# Nanobody side chains against a DUF5615 domain-containing protein

The target is a DUF5615 domain-containing protein from the PVC group.

Target sequence: MRFIIHGTTASPAIAEALLRHGHKVVSAEEAKIAPDGLPIEFFAACHKAQVDVLTTDAEMADAPFQTPVKFDRSLVFLQLAGGDIEQDDAVDRLFERYKRLTPGRMYTVTETRVKIRQLPGQS

Starting nanobody, numbered sequentially along the chain like the target: EVQLVESGGGLVQAGESLRLSCAASGSPIKYYYAGWYRQPPGKQREGVAAIKPDDSTAYAESVKGRFAISKANAKNTVYLQMNSLRPEDTAVYYCKVRRLLVQYWGQGTQVTVSS

Folding the sequences together gives this model.
């Protein structure tokens, strides 16, 4: 899978863990994503680039539920209080359980659980 | 079921070294994620270092270059070598192992670093 990593608290350990699980990391420049766009513009651009999203930011993770946007890929929200070790383990826990993520779903990874929600407008 | 017993904690002066051990029983740790965590006084528990079944390692930025995690599968034991200790490394140190949805914690060992 090809992931964009979002969030000011996102550790470099996330990218390393994604690569270890056989996924790719795509930069904002590669995906043609504007650096100062609104969350909805971010998801629309990710949809156009056909990339999956991993974020540590609760507001970004909530944006598809607050305002309609076309985004048919997967969304990962790392809902954690911790840093490098906790974020690395969270990516491991997700992909040890799900080798591939289902398009149109949000996966929330907490300290102990992986929770799944359907993204809006996915049928 | 896995049981974990930490040892090697104690009182040391800044700049000294300690080696923590986490002896596991009940299952071979080679199949587990293994990690060291610490809880400083009055703060939340935080991850320090991890070693994966494939022997890859990860470290918190605050300890990188000073701490080294390792394991001896034949002894079913995980180690944390702590060098150049600082007063801010003072905490209860916990060992954790995890496989899939199941995790096990030790009881912790106190490390106190005086200035």

All structures and binding effects described here come from prediction, and none from measurement.

## The CDR loops and the target's charged helices

Problem: The nanobody's Leu101, in CDR3, packs against target Arg97. What does Leu101Asp do?

Solution: The mutant is expected to be a stronger binder, and it becomes the baseline, the best design so far, on which later swaps are made. Asp101 forms a salt bridge with target Arg97. A polar side chain probably suits this charged spot better than leucine.

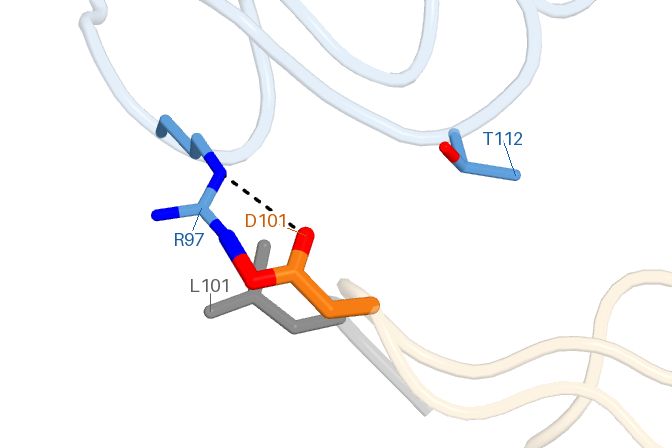
Leu101Asp beside target Arg97 and Thr112, with the old side chain gray, the new one orange and target residues blue. Dashes in these pictures mark polar contacts in a single prediction; a bond that most other predictions lack is treated as absent in the text.

Problem: Ala58, in the binder's CDR2, grazes target Ile85 and Asp88. How does Ala58Val fare?

Solution: The swap is predicted to be tolerated, with no clear gain, so the baseline stands. The larger valine packs against both residues, and binder Arg98 now packs on target Asp89, but these contacts apparently add little.

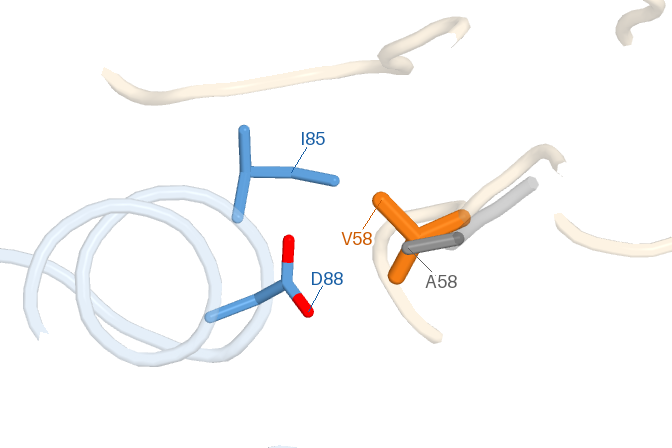
Ala58Val with target Ile85 and Asp88.

Problem: Binder Arg98, in CDR3, forms salt bridges with target Asp89 and Glu96, and packs against target Arg93 despite their like charges. What follows from Arg98Lys?

Solution: The predicted effect is strongly negative, and the swap is dropped. The mutant cannot be placed reliably on the target. Lysine keeps the charge, so the likely loss is arginine's broad, flat guanidinium group, which can hydrogen-bond in several directions.

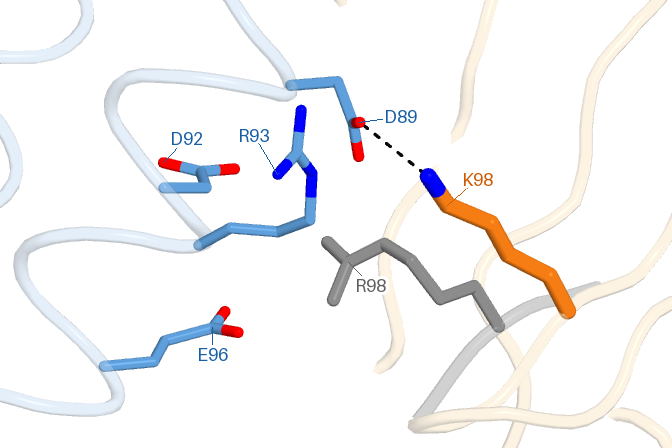
Arg98Lys with target Asp89, Asp92, Arg93 and Glu96.

Problem: Tyr33, in the binder's CDR1, rests on target Asp89, Ser56 in CDR2 skims target Arg20, and Arg98 holds its salt bridges. What about Tyr33Asn/Ser56Ile/Arg98Lys?

Solution: This mutant is expected to be a far weaker binder and is set aside. Its binding position is uncertain. Arg98Lys does comparable harm alone, so the other swaps cannot be judged.

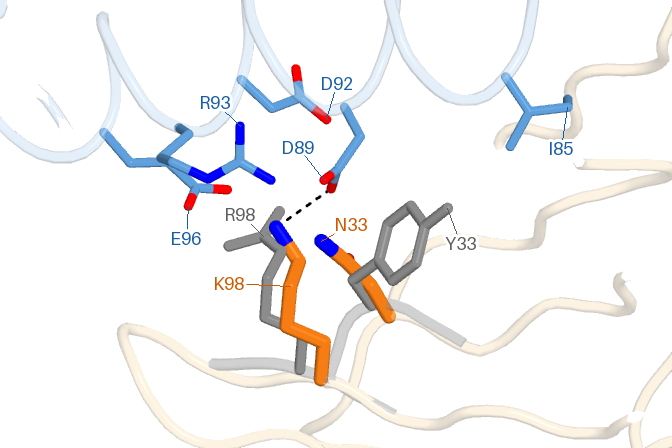
Arg98Lys and Tyr33Asn with target Ile85, Asp89, Asp92, Arg93 and Glu96.

Problem: Tyr33Phe removes the hydroxyl from the binder ring lying against target Asp89. What is the effect?

Solution: Predicted binding is essentially unchanged, as is the baseline. Phenylalanine still packs on target Asp89, joined by binder Arg98, which suggests that the hydroxyl contributes little.

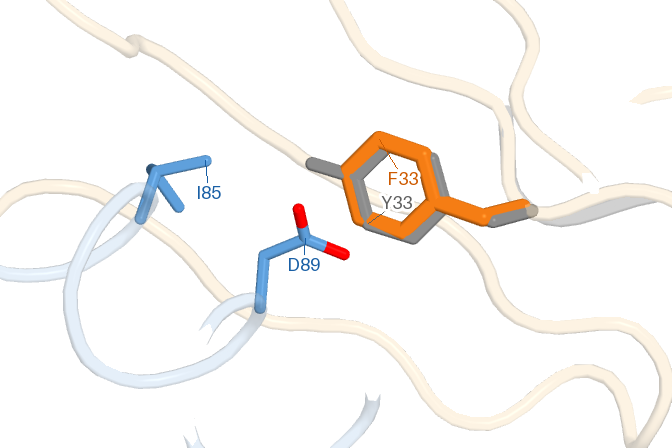
Tyr33Phe with target Ile85 and Asp89.

Problem: Binder Asp54, in CDR2, has no lasting target contact, while Arg98 pairs with target Asp89 and Glu96, and Asp101 with target Arg97. How does Asp54Asn/Arg98Asp/Asp101Asn compare?

Solution: The combination is predicted to destabilize the complex severely and is discarded. No dependable arrangement of the two proteins emerges. Placing an acid among the target's acids at binder position 98 is a plausible cause, though that swap is not isolated.

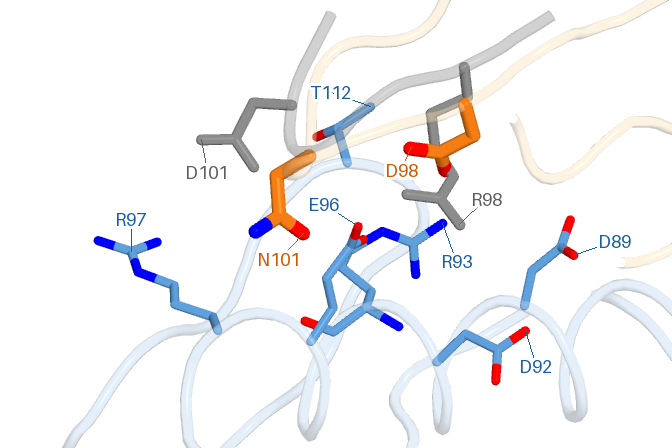
Arg98Asp and Asp101Asn with target Asp89, Asp92, Arg93, Glu96, Arg97 and Thr112.

Problem: Binder Tyr33 meets target Asp89 through packing. What happens with Tyr33Arg?

Solution: The swap is predicted to stabilize the complex and joins the baseline. Arg33 forms salt bridges with target Asp88, Asp89 and Asp92, packs on the first two, and hydrogen-bonds to the backbone of target Ile85. Matching this acidic cluster with a positive charge probably outweighs the nearness of target Arg20.

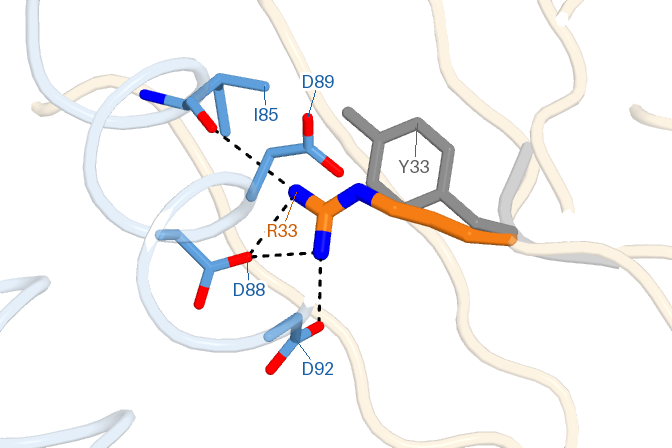
Tyr33Arg with target Ile85, Asp88, Asp89 and Asp92.

## Around the target's Ile85, Arg20 and Glu96

Problem: In this baseline, CDR2's Ala50 lightly touches target Ile85, while in CDR3 Lys96 brushes target Asp89 and Leu100 brushes target Arg93 and Glu96. What does Ala50Glu/Lys96Thr/Leu100Phe do?

Solution: It is predicted to be very damaging and is not kept. The binder has no trustworthy placement. Adding an acid and removing a base near an acidic surface may be responsible, but the swaps' shares cannot be separated.

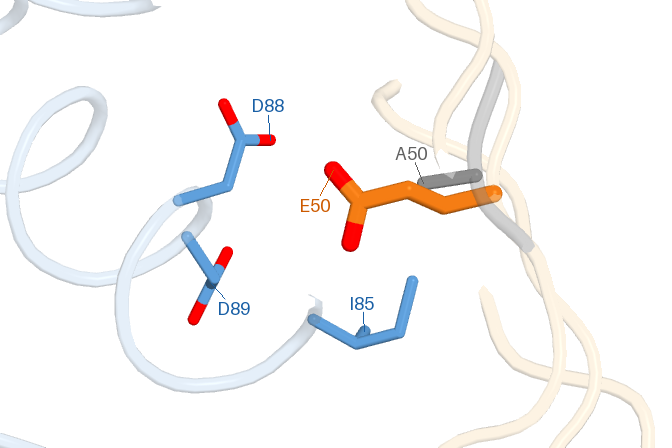
Ala50Glu with target Ile85, Asp88 and Asp89.

Problem: Binder Ser56 makes only glancing contact with target Arg20. How does Ser56Arg fare?

Solution: By the computed score the mutant is inferior, so serine stays. Arg56 sits close to target Arg20, and binder Arg33 stops packing on target Asp88. Repulsion between like charges is the likely cost.

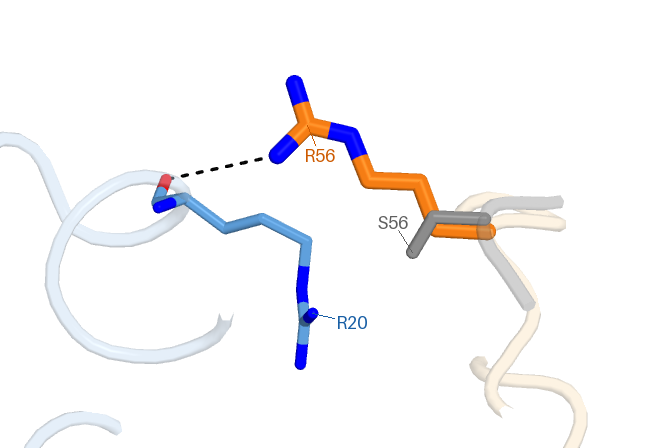
Ser56Arg with target Arg20.

Problem: Binder Arg33 engages the target's aspartate cluster and Leu100 skims target Arg93 and Glu96. Asp101, in this baseline, only grazes target Arg97 and Thr112. What comes of Arg33Tyr/Leu100Gly/Asp101Leu?

Solution: A much weaker binder is expected, and the baseline holds. Tyr33 packs on target Asp89 without any salt bridge, Gly100 remains in faint contact, and Leu101 packs on target Arg93. Undoing both earlier gains probably explains much of the drop, leaving glycine's part unknown.

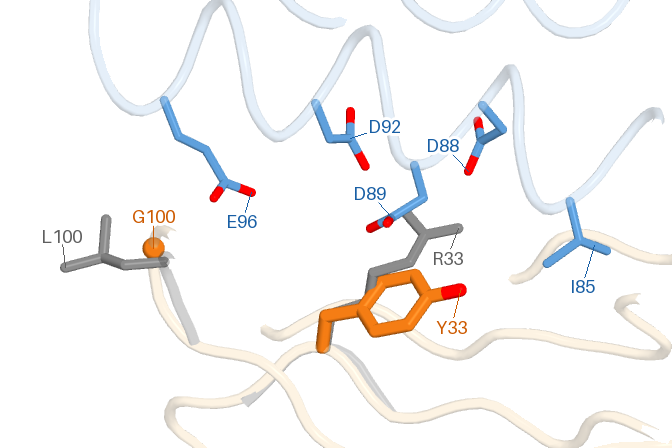
Arg33Tyr and Leu100Gly with target Ile85, Asp88, Asp89, Asp92 and Glu96.

Problem: In the binder's CDR2, Lys52 forms salt bridges with target Asp88 and Asp92 but lies near target Arg20. Ala58 grazes target Ile85 and Asp88, and Tyr59 grazes target Asp84 and Ile85. What is the effect of Lys52Asn/Ala58Val/Tyr59Met?

Solution: The set is predicted to be advantageous, and all three swaps enter the baseline. Asn52 packs on target Arg20, Val58 packs on target Ile85 and Asp88, and Met59 remains peripheral. Binder Arg33 loses its hydrogen bond to target Ile85 and its salt bridge to target Asp92, which now pairs with binder Arg98. Leu100 gains packing and a backbone hydrogen bond with target Glu96. Less crowding of positive charge near target Arg20 may help, but no swap can take sole credit, and Ala58Val alone was neutral earlier.

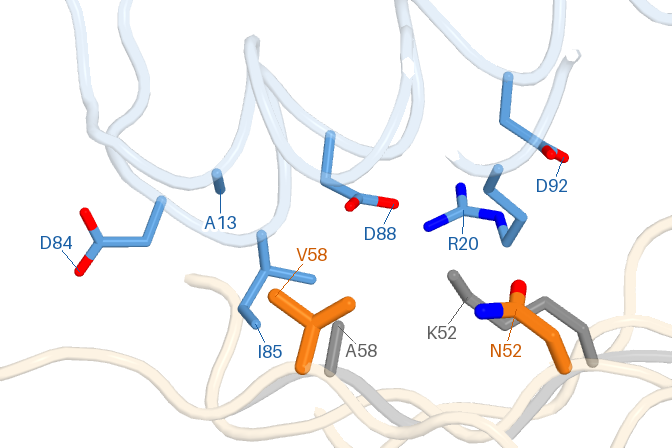
Lys52Asn and Ala58Val with target Ala13, Arg20, Asp84, Ile85, Asp88 and Asp92.

Problem: Binder Leu100 now packs on target Glu96 and hydrogen-bonds to it through the backbone. What does Leu100Phe do?

Solution: The predicted effect is neutral, and leucine is retained. Phenylalanine keeps both interactions, plausibly because a backbone bond depends little on the side chain.

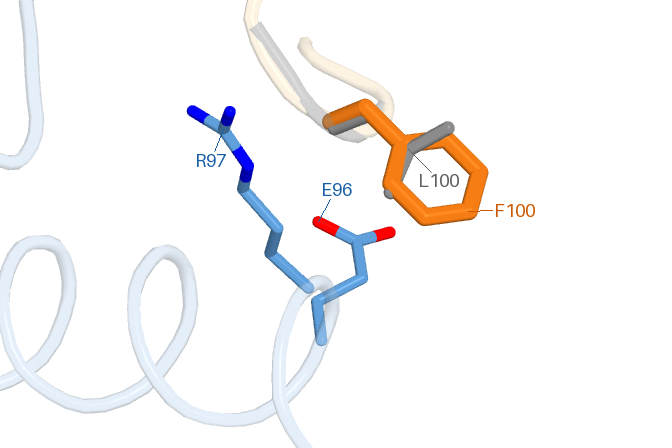
Leu100Phe with target Glu96 and Arg97.

Problem: In the current baseline, binder Asp101 again forms a salt bridge with target Arg97. How does Asp101Thr compare?

Solution: It is predicted to be tolerated but brings no gain, so aspartate stays. Thr101 has no persistent target contact. The salt bridge therefore seems dispensable here, and the earlier benefit may owe something to removing leucine.

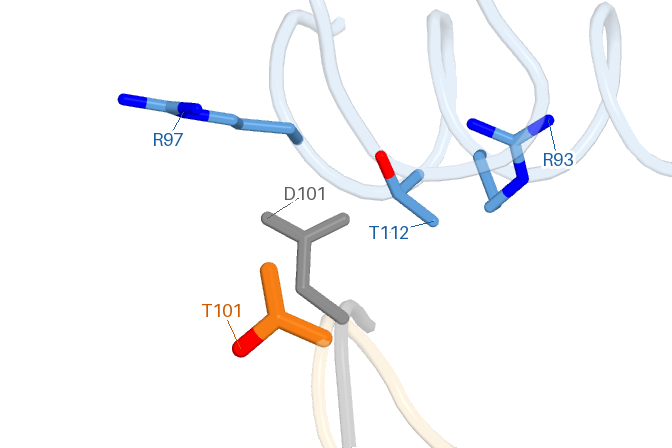
Asp101Thr with target Arg93, Arg97 and Thr112.

## Side chains facing the target's Asp88 to Glu96

Problem: Binder Tyr32, in CDR1, makes no regular target contact, Arg33 pairs with target Asp88 and Asp89, and Val58 packs on target Ile85 and Asp88. What follows from Tyr32Leu/Arg33Ser/Val58Arg?

Solution: The mutant is far inferior by the computed score and is left behind. Leu32 stays out of contact, and Ser33 merely brushes target Glu96. Arg58 pairs with target Asp88 and Asp92 but presses against target Arg20. Binder Arg98 loses target Asp92, and Leu100 loses its backbone bond. The new salt bridges apparently cannot offset these changes, though blame cannot be assigned to one swap.

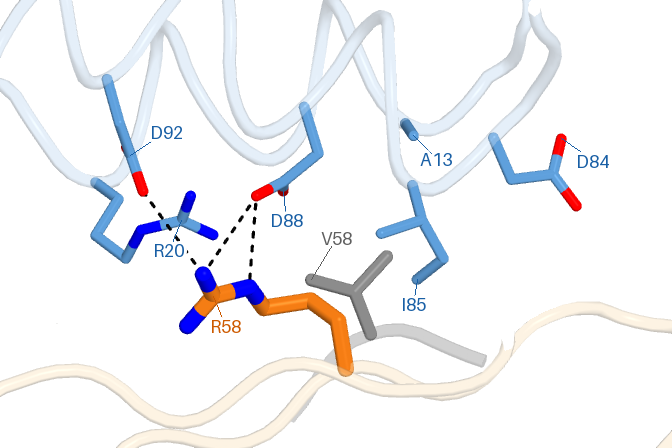
Val58Arg with target Ala13, Arg20, Asp84, Ile85, Asp88 and Asp92.

Problem: Binder Arg33 bridges target Asp88 and Asp89, close to target Arg20. What happens with Arg33Lys?

Solution: The mutant is expected to bind about as well, and the baseline keeps arginine. Lys33 pairs with target Asp88, Asp89 and Asp92, while binder Arg98 loses its bridge to target Asp92 and Leu100 its packing on target Glu96. Charge seems to matter more than shape at position 33.

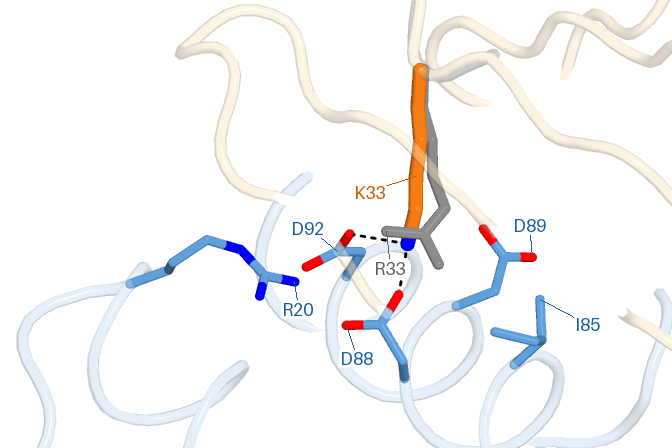
Arg33Lys with target Arg20, Ile85, Asp88, Asp89 and Asp92.

Problem: Binder Arg98 now bridges target Asp89, Asp92 and Glu96 and packs on target Arg93. How does Arg98Lys fare in this setting?

Solution: The swap is predicted to destabilize the complex greatly and is rejected. Lys98 pairs with target Asp92 and Glu96 but misses Asp89 and no longer packs on Arg93. Binder Tyr37 gains a hydrogen bond to target Asp89, apparently a poor substitute for arginine's wider span.

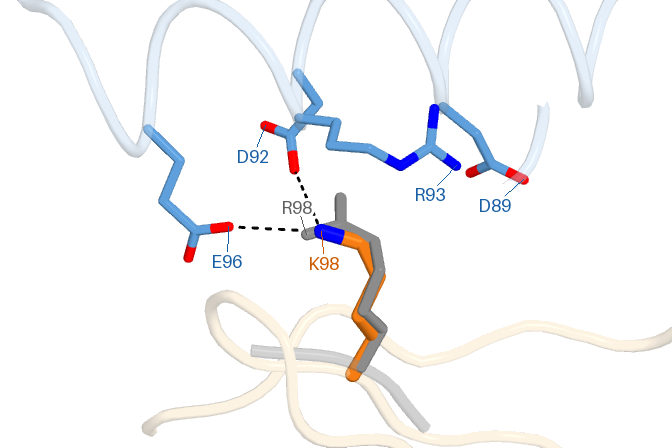
Arg98Lys with target Asp89, Asp92, Arg93 and Glu96.

Problem: Binder Ser56 skims target Arg20, Arg98 spans the target's acids, and its CDR3 neighbor Arg99 grazes target Glu96. What does Ser56Gln/Arg98Asn/Arg99Lys do?

Solution: The predicted effect is negative, so the baseline stands. Gln56 stays marginal, Lys99 has no lasting contact, and Asn98 offers just a hydrogen bond to target Asp89. Binder Glu61 and Leu100 lose their backbone bonds to the target. The missing salt bridges probably hurt, though the contacts do not explain why the drop is milder than with Arg98Lys.

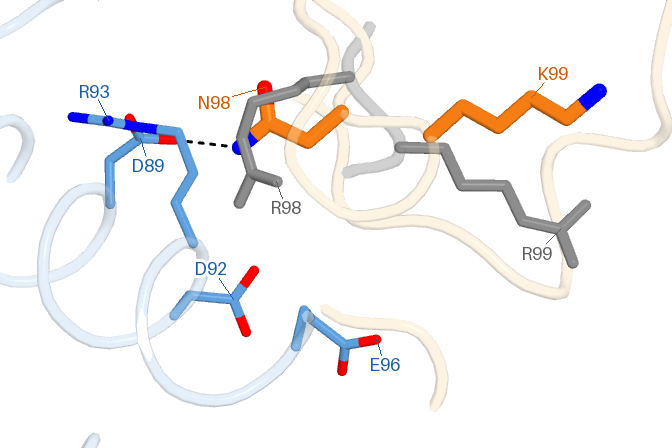
Arg98Asn and Arg99Lys with target Asp89, Asp92, Arg93 and Glu96.

Problem: Arg98Gln puts a neutral amide where the binder's arginine meets target Asp89, Asp92, Arg93 and Glu96. What is the result?

Solution: The mutant is expected to be a much weaker binder and is not adopted. Gln98 hydrogen-bonds to target Arg93 and the backbone of target Asp89, and binder Tyr37 also bonds to that aspartate. Neutral hydrogen bonds seem unable to replace the salt bridges.

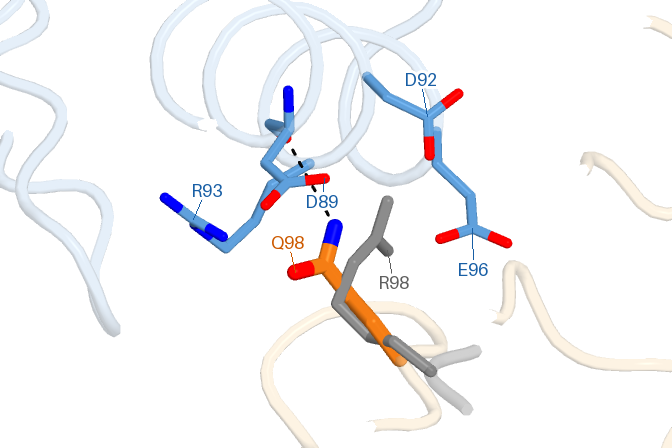
Arg98Gln with target Asp89, Asp92, Arg93 and Glu96.

Problem: Binder Arg98 both packs on target Arg93 and pairs with the surrounding acids. How does an aromatic ring fare in Arg98Tyr?

Solution: The swap is predicted to be highly damaging, and arginine stays. Tyr98 preserves the packing on target Arg93 but forms no salt bridges. Together with lysine and glutamine, this suggests that the site needs both arginine's charge and its shape.

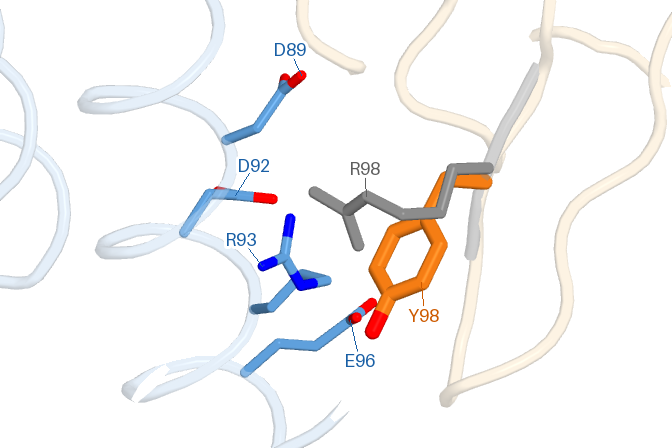
Arg98Tyr with target Asp89, Asp92, Arg93 and Glu96.

## The interface as a whole

The best design overall carries Tyr33Arg/Lys52Asn/Ala58Val/Tyr59Met/Leu101Asp. It is expected to be a far stronger binder than the starting nanobody, and its interface is modelled with confidence.

Final sequence: EVQLVESGGGLVQAGESLRLSCAASGSPIKYYRAGWYRQPPGKQREGVAAINPDDSTVMAESVKGRFAISKANAKNTVYLQMNSLRPEDTAVYYCKVRRLDVQYWGQGTQVTVSS

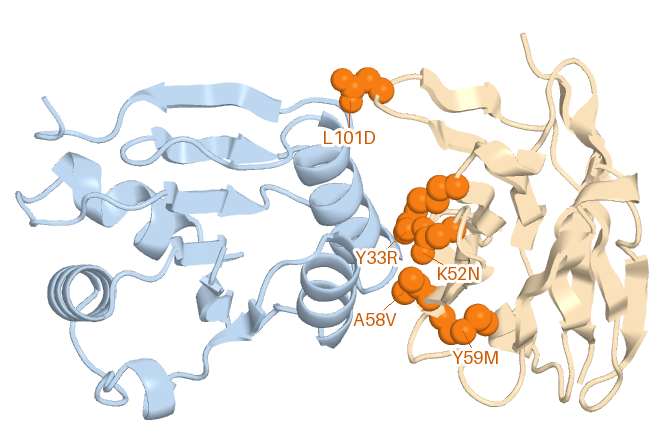
The final complex, with the target pale blue, the binder pale orange and side chains that differ from the start as orange spheres.

The predictions favor a binder that meets the target's acidic helical face with two well-placed positive side chains. Position 98 calls for arginine, spanning target Asp89, Asp92 and Glu96 while packing on Arg93. Position 33 takes arginine or lysine, facing target Asp88 and Asp89.

Around this core, the favored design packs Tyr37 and Val58 against target Ile85, and makes backbone hydrogen bonds from Gly47 to target Glu86 and from Glu61 to target Asp84. The framework residues among these were never varied. Position 100 accepts leucine or phenylalanine against target Glu96, and position 101 accepts aspartate or threonine near target Arg97.

The predictions argue against replacing Arg98, removing the charge at position 33, or adding positive charge in CDR2 beside target Arg20, where the best design has neutral Asn52 and Ser56. More tentatively, they also disfavor new acids facing the target's aspartates.